# A nanobody against arsenate reductase, change by change

The target is arsenate reductase from Salinivirgaceae, possibly a single domain of it.

Target sequence: MATTVLILSDKNETRSLILEGWLKYYAKSDAEITSAGLESGKLNLIAAKAMMEAVIDITKYKSKALDSLENDNFDHIITLTEEAHKLTLNKFPKAQIHHKPTLHPLNENDEDMEKLKKHRKTVNELEEYAMEFTHKHIRKLI

Starting nanobody, numbered sequentially rather than by an antibody scheme: QVQLVESGGGLVQAGGSLRLSCAASGSVFSGNPMGWYRQAPGKQRELVAAIVGPDTIFYADSVKGRFTLSRDNAKNTVYLQMNSLKPEDTAVYYCNVRILRRYWGQGTQVTVSS

Here is the predicted structure of the unmutated complex.
Amino acid sequence: MATTVLILSDKNETRSLILEGWLKYYAKSDAEITSAGLESGKLNLIAAKAMMEAVIDITKYKSKALDSLENDNFDHIITLTEEAHKLTLNKFPKAQIHHKPTLHPLNENDEDMEKLKKHRKTVNELEEYAMEFTHKHIRKLI
Amino acid sequence: QVQLVESGGGLVQAGGSLRLSCAASGSVFSGNPMGWYRQAPGKQRELVAAIVGPDTIFYADSVKGRFTLSRDNAKNTVYLQMNSLKPEDTAVYYCNVRILRRYWGQGTQVTVSS
Repeated sequence: MATTVLILSDKNETRSLILEGWLKYYAKSDAEITSAGLESGKLNLIAAKAMMEAVIDITKYKSKALDSLENDNFDHIITLTEEAHKLTLNKFPKAQIHHKPTLHPLNENDEDMEKLKKHRKTVNELEEYAMEFTHKHIRKLI
Repeated sequence: QVQLVESGGGLVQAGGSLRLSCAASGSVFSGNPMGWYRQAPGKQRELVAAIVGPDTIFYADSVKGRFTLSRDNAKNTVYLQMNSLKPEDTAVYYCNVRILRRYWGQGTQVTVSS
């Protein structure tokens, strides 16, 4: 059976969708990757643009709230914010919890080029994390 | 180790056509994301066209309808057919594939004269 992974952030708009894209790429069919937020939101198009620059298409991904998930039985949970992490500490007794605090790259006051640069940095950081996570917990990367 | 070699660049008049090739040292293009990128002097490298899924190809808005990406898995080669070329297409064109990490070719120069 495939390994089940939940990625949890505050709104499931940016960081968790980026990591979902990377984990789906690296894990292939060996894992079922789900992302959600403490609240639902809307896919951040700057994040989608930055991921497409890396040739990973997340434009069809949908933001979801944790409460909307039909399945809550996960082998691994990756939390990207302190608030998401605190929520999971006592609620998922069978899951291995991994905390990867990740800075939110969107500042609405930034100019467009600076917004994109910050998103590219997050994309690269989460790619490195996804490679290491996949290799260690899902499938050996060769 | 994967080696990528771009070819097919050169000088062409506006409205003309060029076909770029990216030959790989192994069977890497089936199942792996790959893209053609370009970098004009003084500008950042930008994605031009990419194979993003088994049957899904992305094109940048600036090249849609003019450029066609294709691949020949038997030859471990991808192609970028560039038609109706404009001076704004002048750049060094790079091939990239992602396996465990990104692999880049050395680039091929495309110059489009008016």

Every structure and binding effect here is a computed estimate, and none has been measured.

## Trial 1: F58->S

F58->S seems to hurt predicted binding relative to the starting design, our baseline. It replaces an aromatic ring in the binder's CDR2 loop with a small polar side chain. Neither version can be placed reliably on the target, so no contact explains the drop.

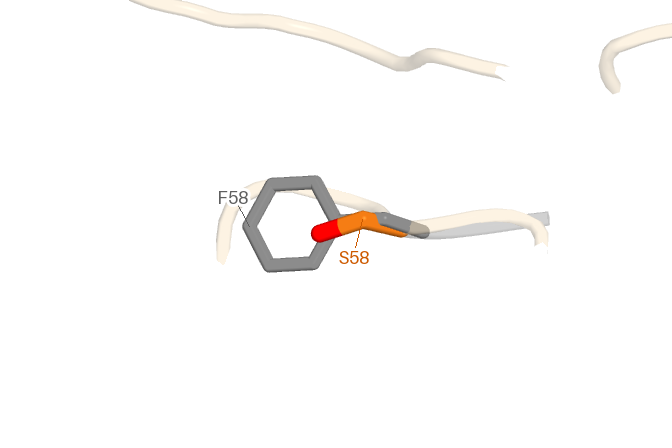
F58->S, with the old binder laid onto the new pose and no target residue near enough to draw; close-ups show old side chains gray, new ones orange and target residues blue. In every panel, a dashed line is a polar contact in that particular model; only those that persist from model to model count as bonds in the text.

## Trial 2: R98->W

With R98->W, the modelled complex is likely looser than the baseline's. This CDR3 position trades a flexible, positively charged side chain for a bulky ring system. The binder's placement remains uncertain, so we cannot tell whether charge or shape matters.

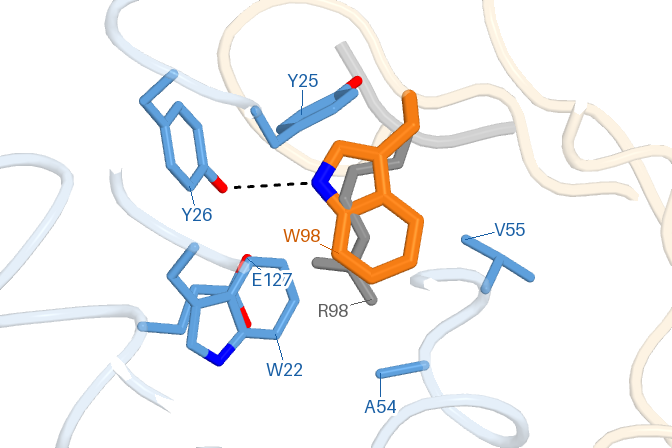
R98->W with target W22, Y25, Y26, A54, V55 and E127.

## Trial 3: N32->L + M34->F + F58->L

The N32->L + M34->F + F58->L variant is predicted to bind worse than the baseline. CDR1 becomes more hydrophobic while CDR2 loses a ring. No dependable binding geometry emerges, and the three effects cannot be separated.

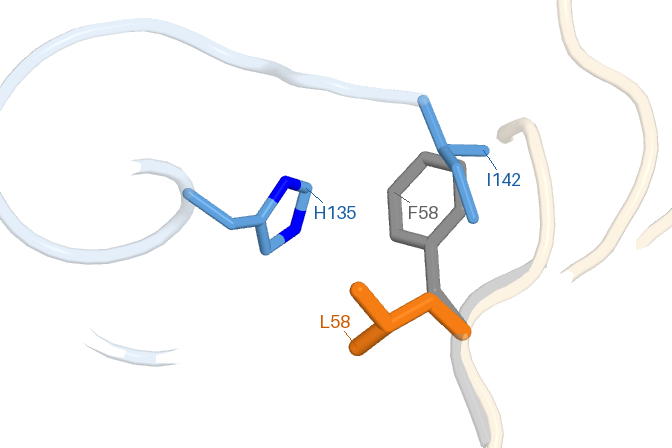
F58->L with target H135 and I142, the old binder laid onto the new pose.

## Trial 4: A50->V

A50->V appears to weaken binding in the prediction. Valine adds two methyl groups at the base of CDR2 and branches close to the backbone, so it needs more room than alanine. Without a trustworthy pose, crowding is only a guess.

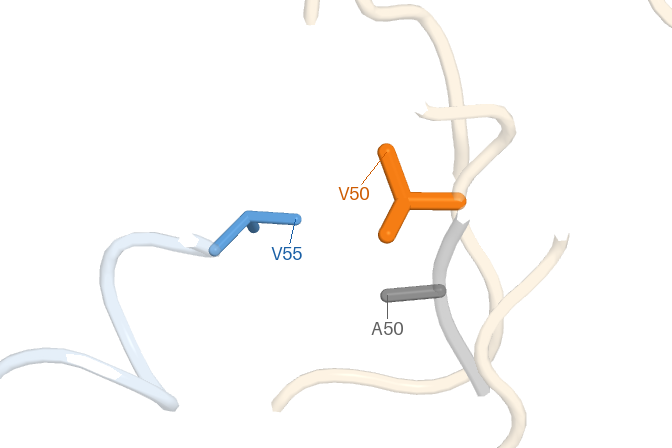
A50->V beside target V55.

## Trial 5: P33->F + R98->S + R102->W

The complex carrying P33->F + R98->S + R102->W is expected to be looser than the baseline's. CDR1 exchanges a rigid proline for an aromatic residue, and CDR3 gives up two positive charges. The docking stays unresolved, leaving no contacts to interpret.

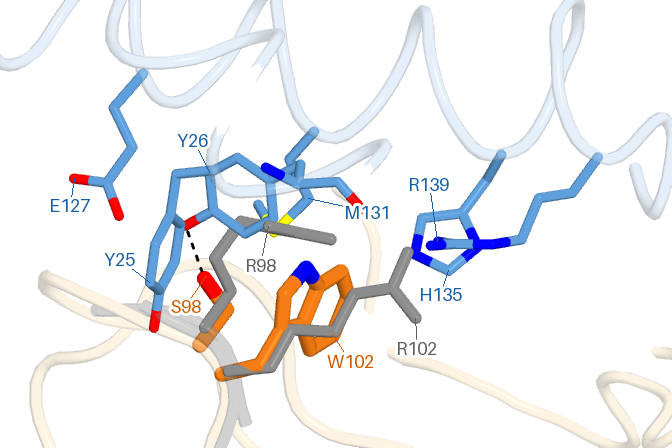
R98->S + R102->W with target Y25, Y26, E127, M131, H135 and R139, the old binder laid onto the new pose.

## Trial 6: I99->R

The I99->R variant is computed to be a poorer binder than the baseline. A branched hydrophobic residue becomes a third arginine in the short stretch from 98 to 102 of CDR3. The extra charge does not settle the binder into a clear position.

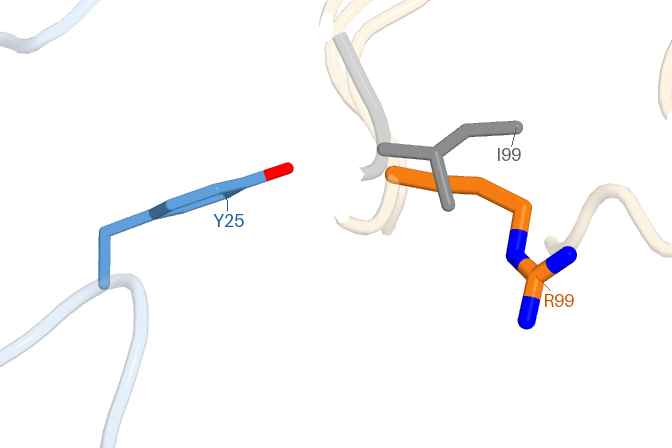
I99->R beside target Y25.

## Trial 7: F58->V + R98->V + R102->K

Together, F58->V + R98->V + R102->K seem to reduce predicted binding. The valines remove a ring from CDR2 and a charge from CDR3, while lysine keeps the charge at 102. The pose is again too uncertain to supply a reason.

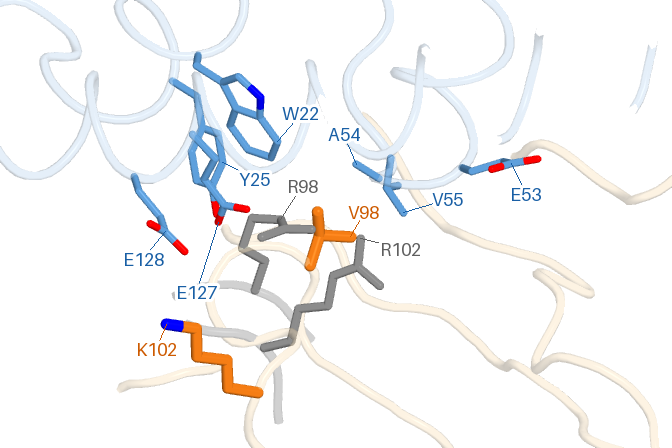
R98->V + R102->K with target W22, Y25, E53, A54, V55, E127 and E128.

## Trial 8: N32->D + F58->I + I99->Y

With N32->D + F58->I + I99->Y, the predicted complex is likely weaker than the baseline's. CDR1 gains a negative charge, CDR2 loses a ring and CDR3 gains one, with no reliable interface resulting. Every variant so far lacking an aromatic residue at 58 has fared worse, though only the serine came alone.

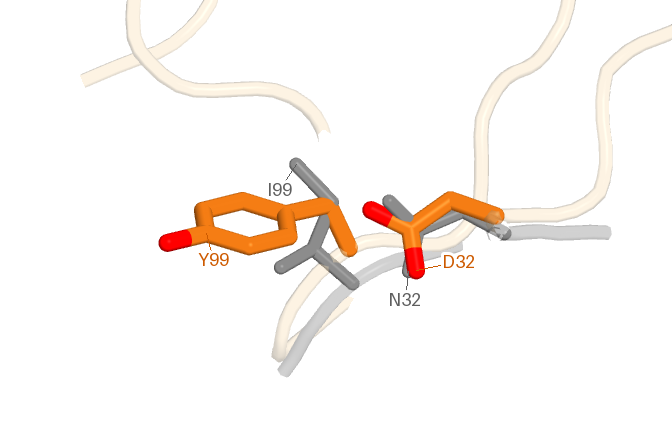
I99->Y + N32->D, with the old binder laid onto the new pose and no target residue near enough to draw.

## Trial 9: F58->Y + R101->G + R102->K

The F58->Y + R101->G + R102->K variant is predicted to bind better and becomes the baseline. For the first time, the binder has a credible position on the target. Its Y58 rests against target M52, a pairing that suits an aromatic ring and a pliable, sulfur-containing side chain. In CDR3, G101 grazes target Y26, E127 and M131, while K102 makes no lasting contact.

Tyrosine keeps the ring at 58, and glycine may let CDR3 approach the target by removing bulk and freeing the backbone. Since the changes arrive together, none can take the credit alone.

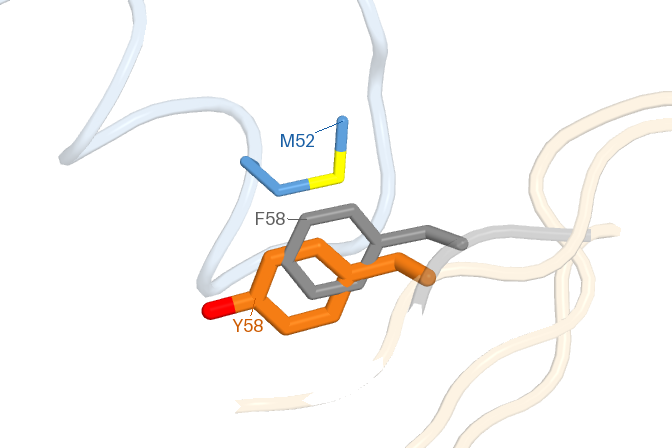
F58->Y beside target M52.

## Trial 10: P33->L + I51->V + L100->Y

P33->L + I51->V + L100->Y seems to harm predicted binding. In the baseline, binder P33 lies against target Y25 and V55, I51 brushes V55, and L100 meets target L141 and I142. The variant alters all three of these largely hydrophobic contacts and loses its well-defined pose, so any of the changes could be responsible.

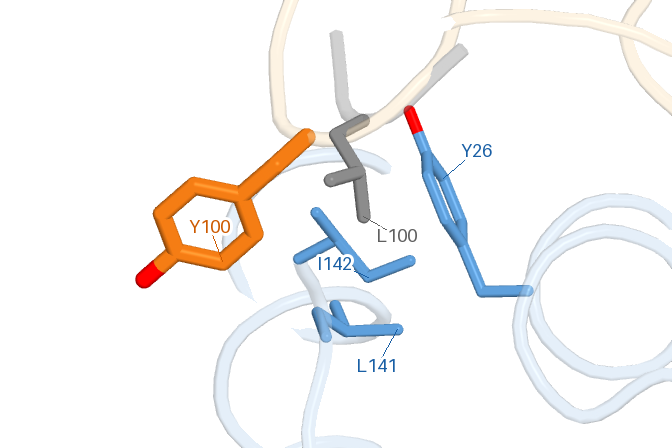
L100->Y with target Y26, L141 and I142.

## Trial 11: L100->F

With L100->F, the modelled complex is likely about as tight as the baseline's, and leucine stays. Phenylalanine sits against the same target loop residues, L141 and I142. This patch apparently accepts either nonpolar side chain without rewarding the larger one.

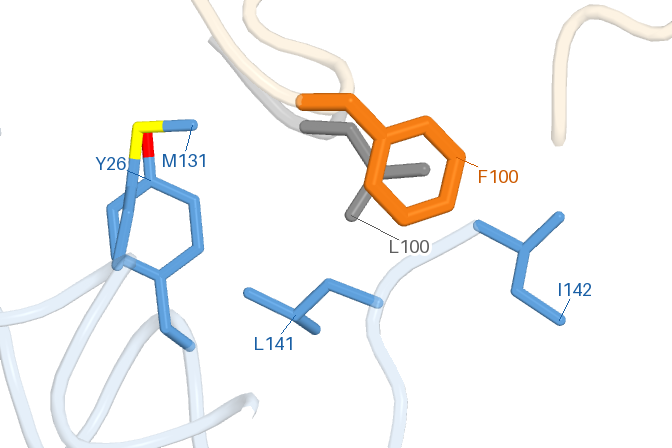
L100->F with target Y26, M131, L141 and I142.

## Trial 12: N32->F

The N32->F variant is expected to bind less well than the baseline. Binder N32 only skims target Y25, and with phenylalanine the placement becomes unreliable. A light contact need not mean spare room: the ring may crowd the interface or reshape CDR1.

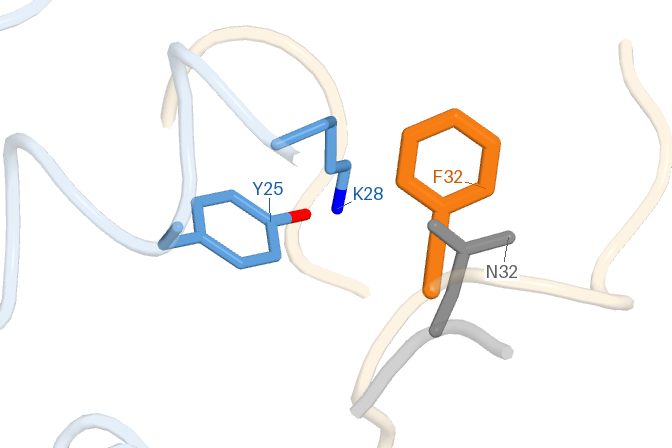
N32->F with target Y25 and K28.

## Trial 13: G35->M

G35->M appears to damage predicted binding severely. Binder G35, at the end of CDR1, just reaches target V55, and the methionine variant has no dependable pose. Glycine's lack of a side chain probably leaves space that V55 or neighbouring binder residues need.

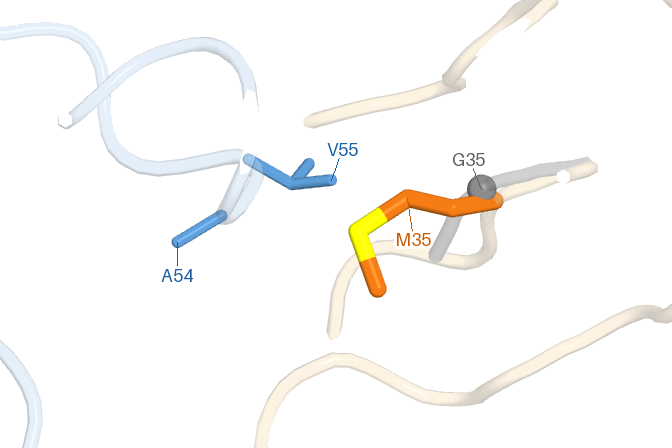
G35->M with target A54 and V55, the variant laid onto the earlier design's pose.

## Trial 14: N32->Q + P33->F + L100->W

The complex with N32->Q + P33->F + L100->W is predicted to be far looser than the baseline's. All three side chains grow: two where CDR1 meets target Y25 and V55, and one where CDR3 meets L141 and I142. The binder no longer docks convincingly. Excess bulk is a plausible cause, though we cannot say at which position.

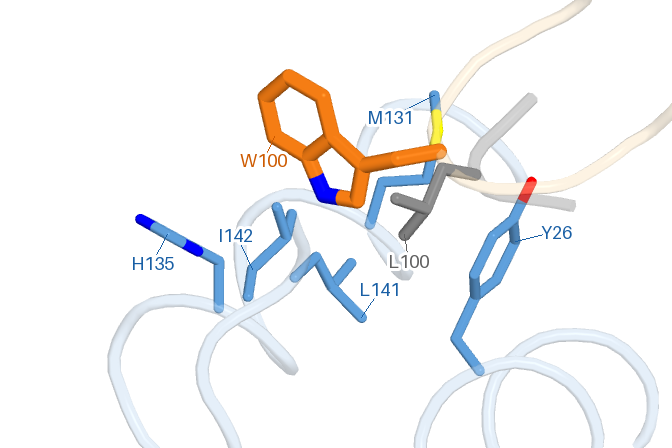
L100->W with target Y26, M131, H135, L141 and I142.

## Trial 15: K102->Q

The K102->Q variant is computed to be a better binder and takes over as the baseline. Neither lysine nor the uncharged glutamine touches the target consistently, so direct contacts do not explain the gain. Binder L100, however, now leans on target Y26, suggesting an indirect effect on how CDR3 sits.

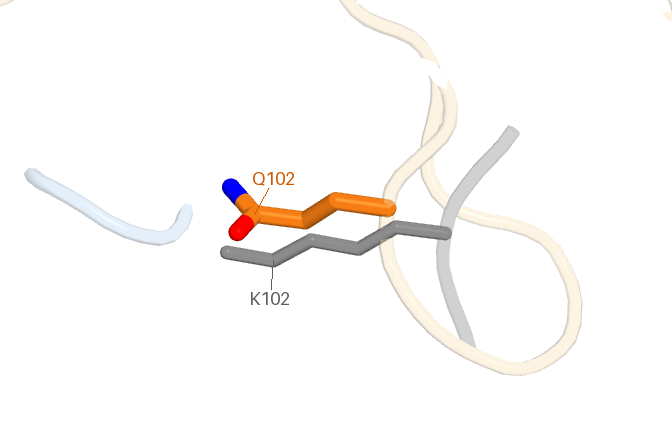
K102->Q, with no target residue near enough to draw.

## Trial 16: P33->Q + I51->L + I99->A

P33->Q + I51->L + I99->A seems to lower predicted binding. Binder Q33 keeps proline's packing against target Y25 and V55. It also hydrogen bonds through its backbone to Y25, and reaches the backbone of target A54 and V55 with further hydrogen bonds.

Losses accompany these gains. Binder L51 drops isoleucine's light touch on V55, and A99 merely brushes Y25 and Y26 where I99 made a backbone hydrogen bond to Y25. Binder L47 and V52 leave target M52, and R98 loses its hydrogen bond to the A54 backbone. These losses may outweigh the new bonds, but the trial cannot judge glutamine alone.

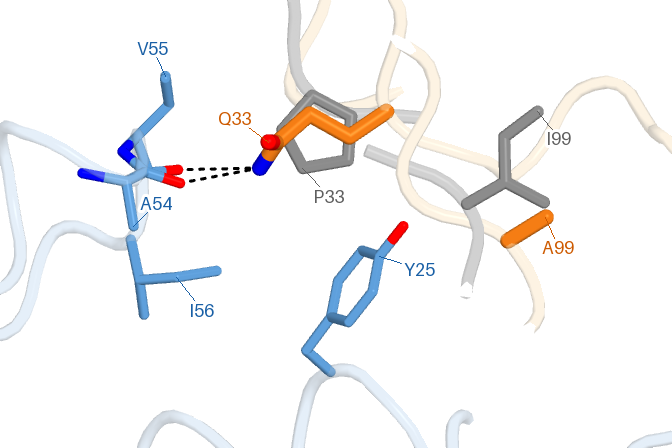
P33->Q + I99->A with target Y25, A54, V55 and I56.

## Trial 17: L100->Y

With L100->Y, the modelled complex is likely looser than the baseline's. Binder L100 now nestles against target Y26, M131 and L141, whereas tyrosine keeps only L141. Phenylalanine was tolerated on the previous baseline, so the trouble may be the hydroxyl, which adds length and polarity in a mostly nonpolar spot.

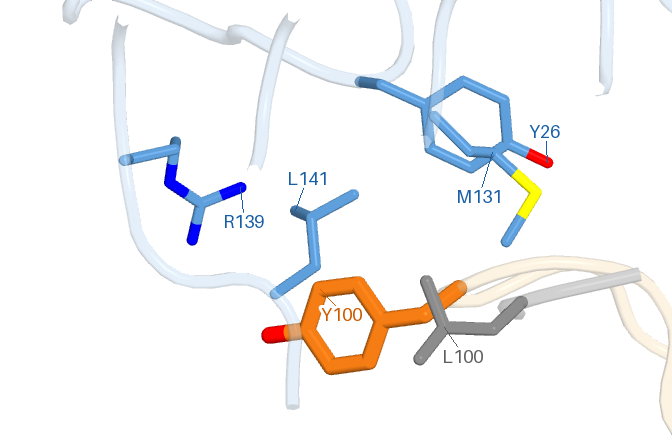
L100->Y with target Y26, M131, R139 and L141.

## Trial 18: P33->N

The P33->N variant is predicted to bind far better and becomes the baseline. Binder N33 preserves the packing against target Y25 and V55, adding a hydrogen bond from its own backbone to Y25 and another to the backbone of V55. Proline lacks both a backbone NH and a polar side chain, so asparagine plausibly satisfies groups that proline cannot. Glutamine made similar bonds, but its companion changes prevent a fair comparison.

The surroundings adjust too. Binder G31 and G101 gain backbone hydrogen bonds to target K28 and Y26, respectively. Meanwhile, binder V52 leaves M52, L100 leaves Y26, and I99 loses its backbone bond to Y25.

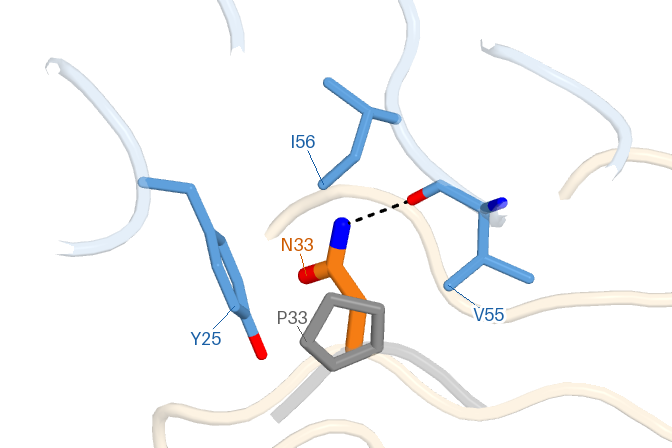
P33->N with target Y25, V55 and I56.

## The resulting design

The best design differs from the start by P33->N + F58->Y + R101->G + R102->Q. It has a confidently modelled interface and is predicted to bind far better than the starting nanobody.

Final sequence: QVQLVESGGGLVQAGGSLRLSCAASGSVFSGNNMGWYRQAPGKQRELVAAIVGPDTIYYADSVKGRFTLSRDNAKNTVYLQMNSLKPEDTAVYYCNVRILGQYWGQGTQVTVSS

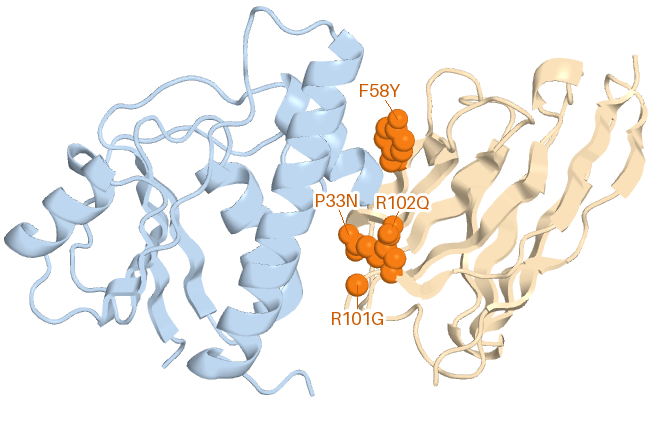
The whole final complex, with the target pale blue, the binder pale orange and side chains that differ from the start as orange spheres.

## What this target wants from a binder

The predictions favor a close fit around the target's helical Y25 and loop residue V55. Binder position 33 bridges the two, and the clearest gain comes from asparagine, a compact side chain that both packs and hydrogen bonds. Binder L47, A50 and V52 give V55 nonpolar company, with V52 also touching target D57. Target M52 is covered by L47 and the aromatic Y58, while framework Y37 hydrogen bonds to the backbone of target E53.

In CDR3, the models favor keeping R98, whose long, charged side chain suits a mixed site. This residue lies against target W22 and Y25, hydrogen bonds to Y25 and the A54 backbone, and forms a salt bridge with E127. Position 100 suits leucine or phenylalanine against target L141. Binder G31 and G101 contribute through backbone hydrogen bonds, and glutamine is preferred to lysine at 102 despite making no steady contact.

The predictions argue against added bulk at binder position 35 above all, and also against phenylalanine at 32 and tyrosine at 100. With less certainty, because those trials lack reliable poses, they discourage enlarging A50, replacing R98, putting arginine at 99 or removing the ring at 58.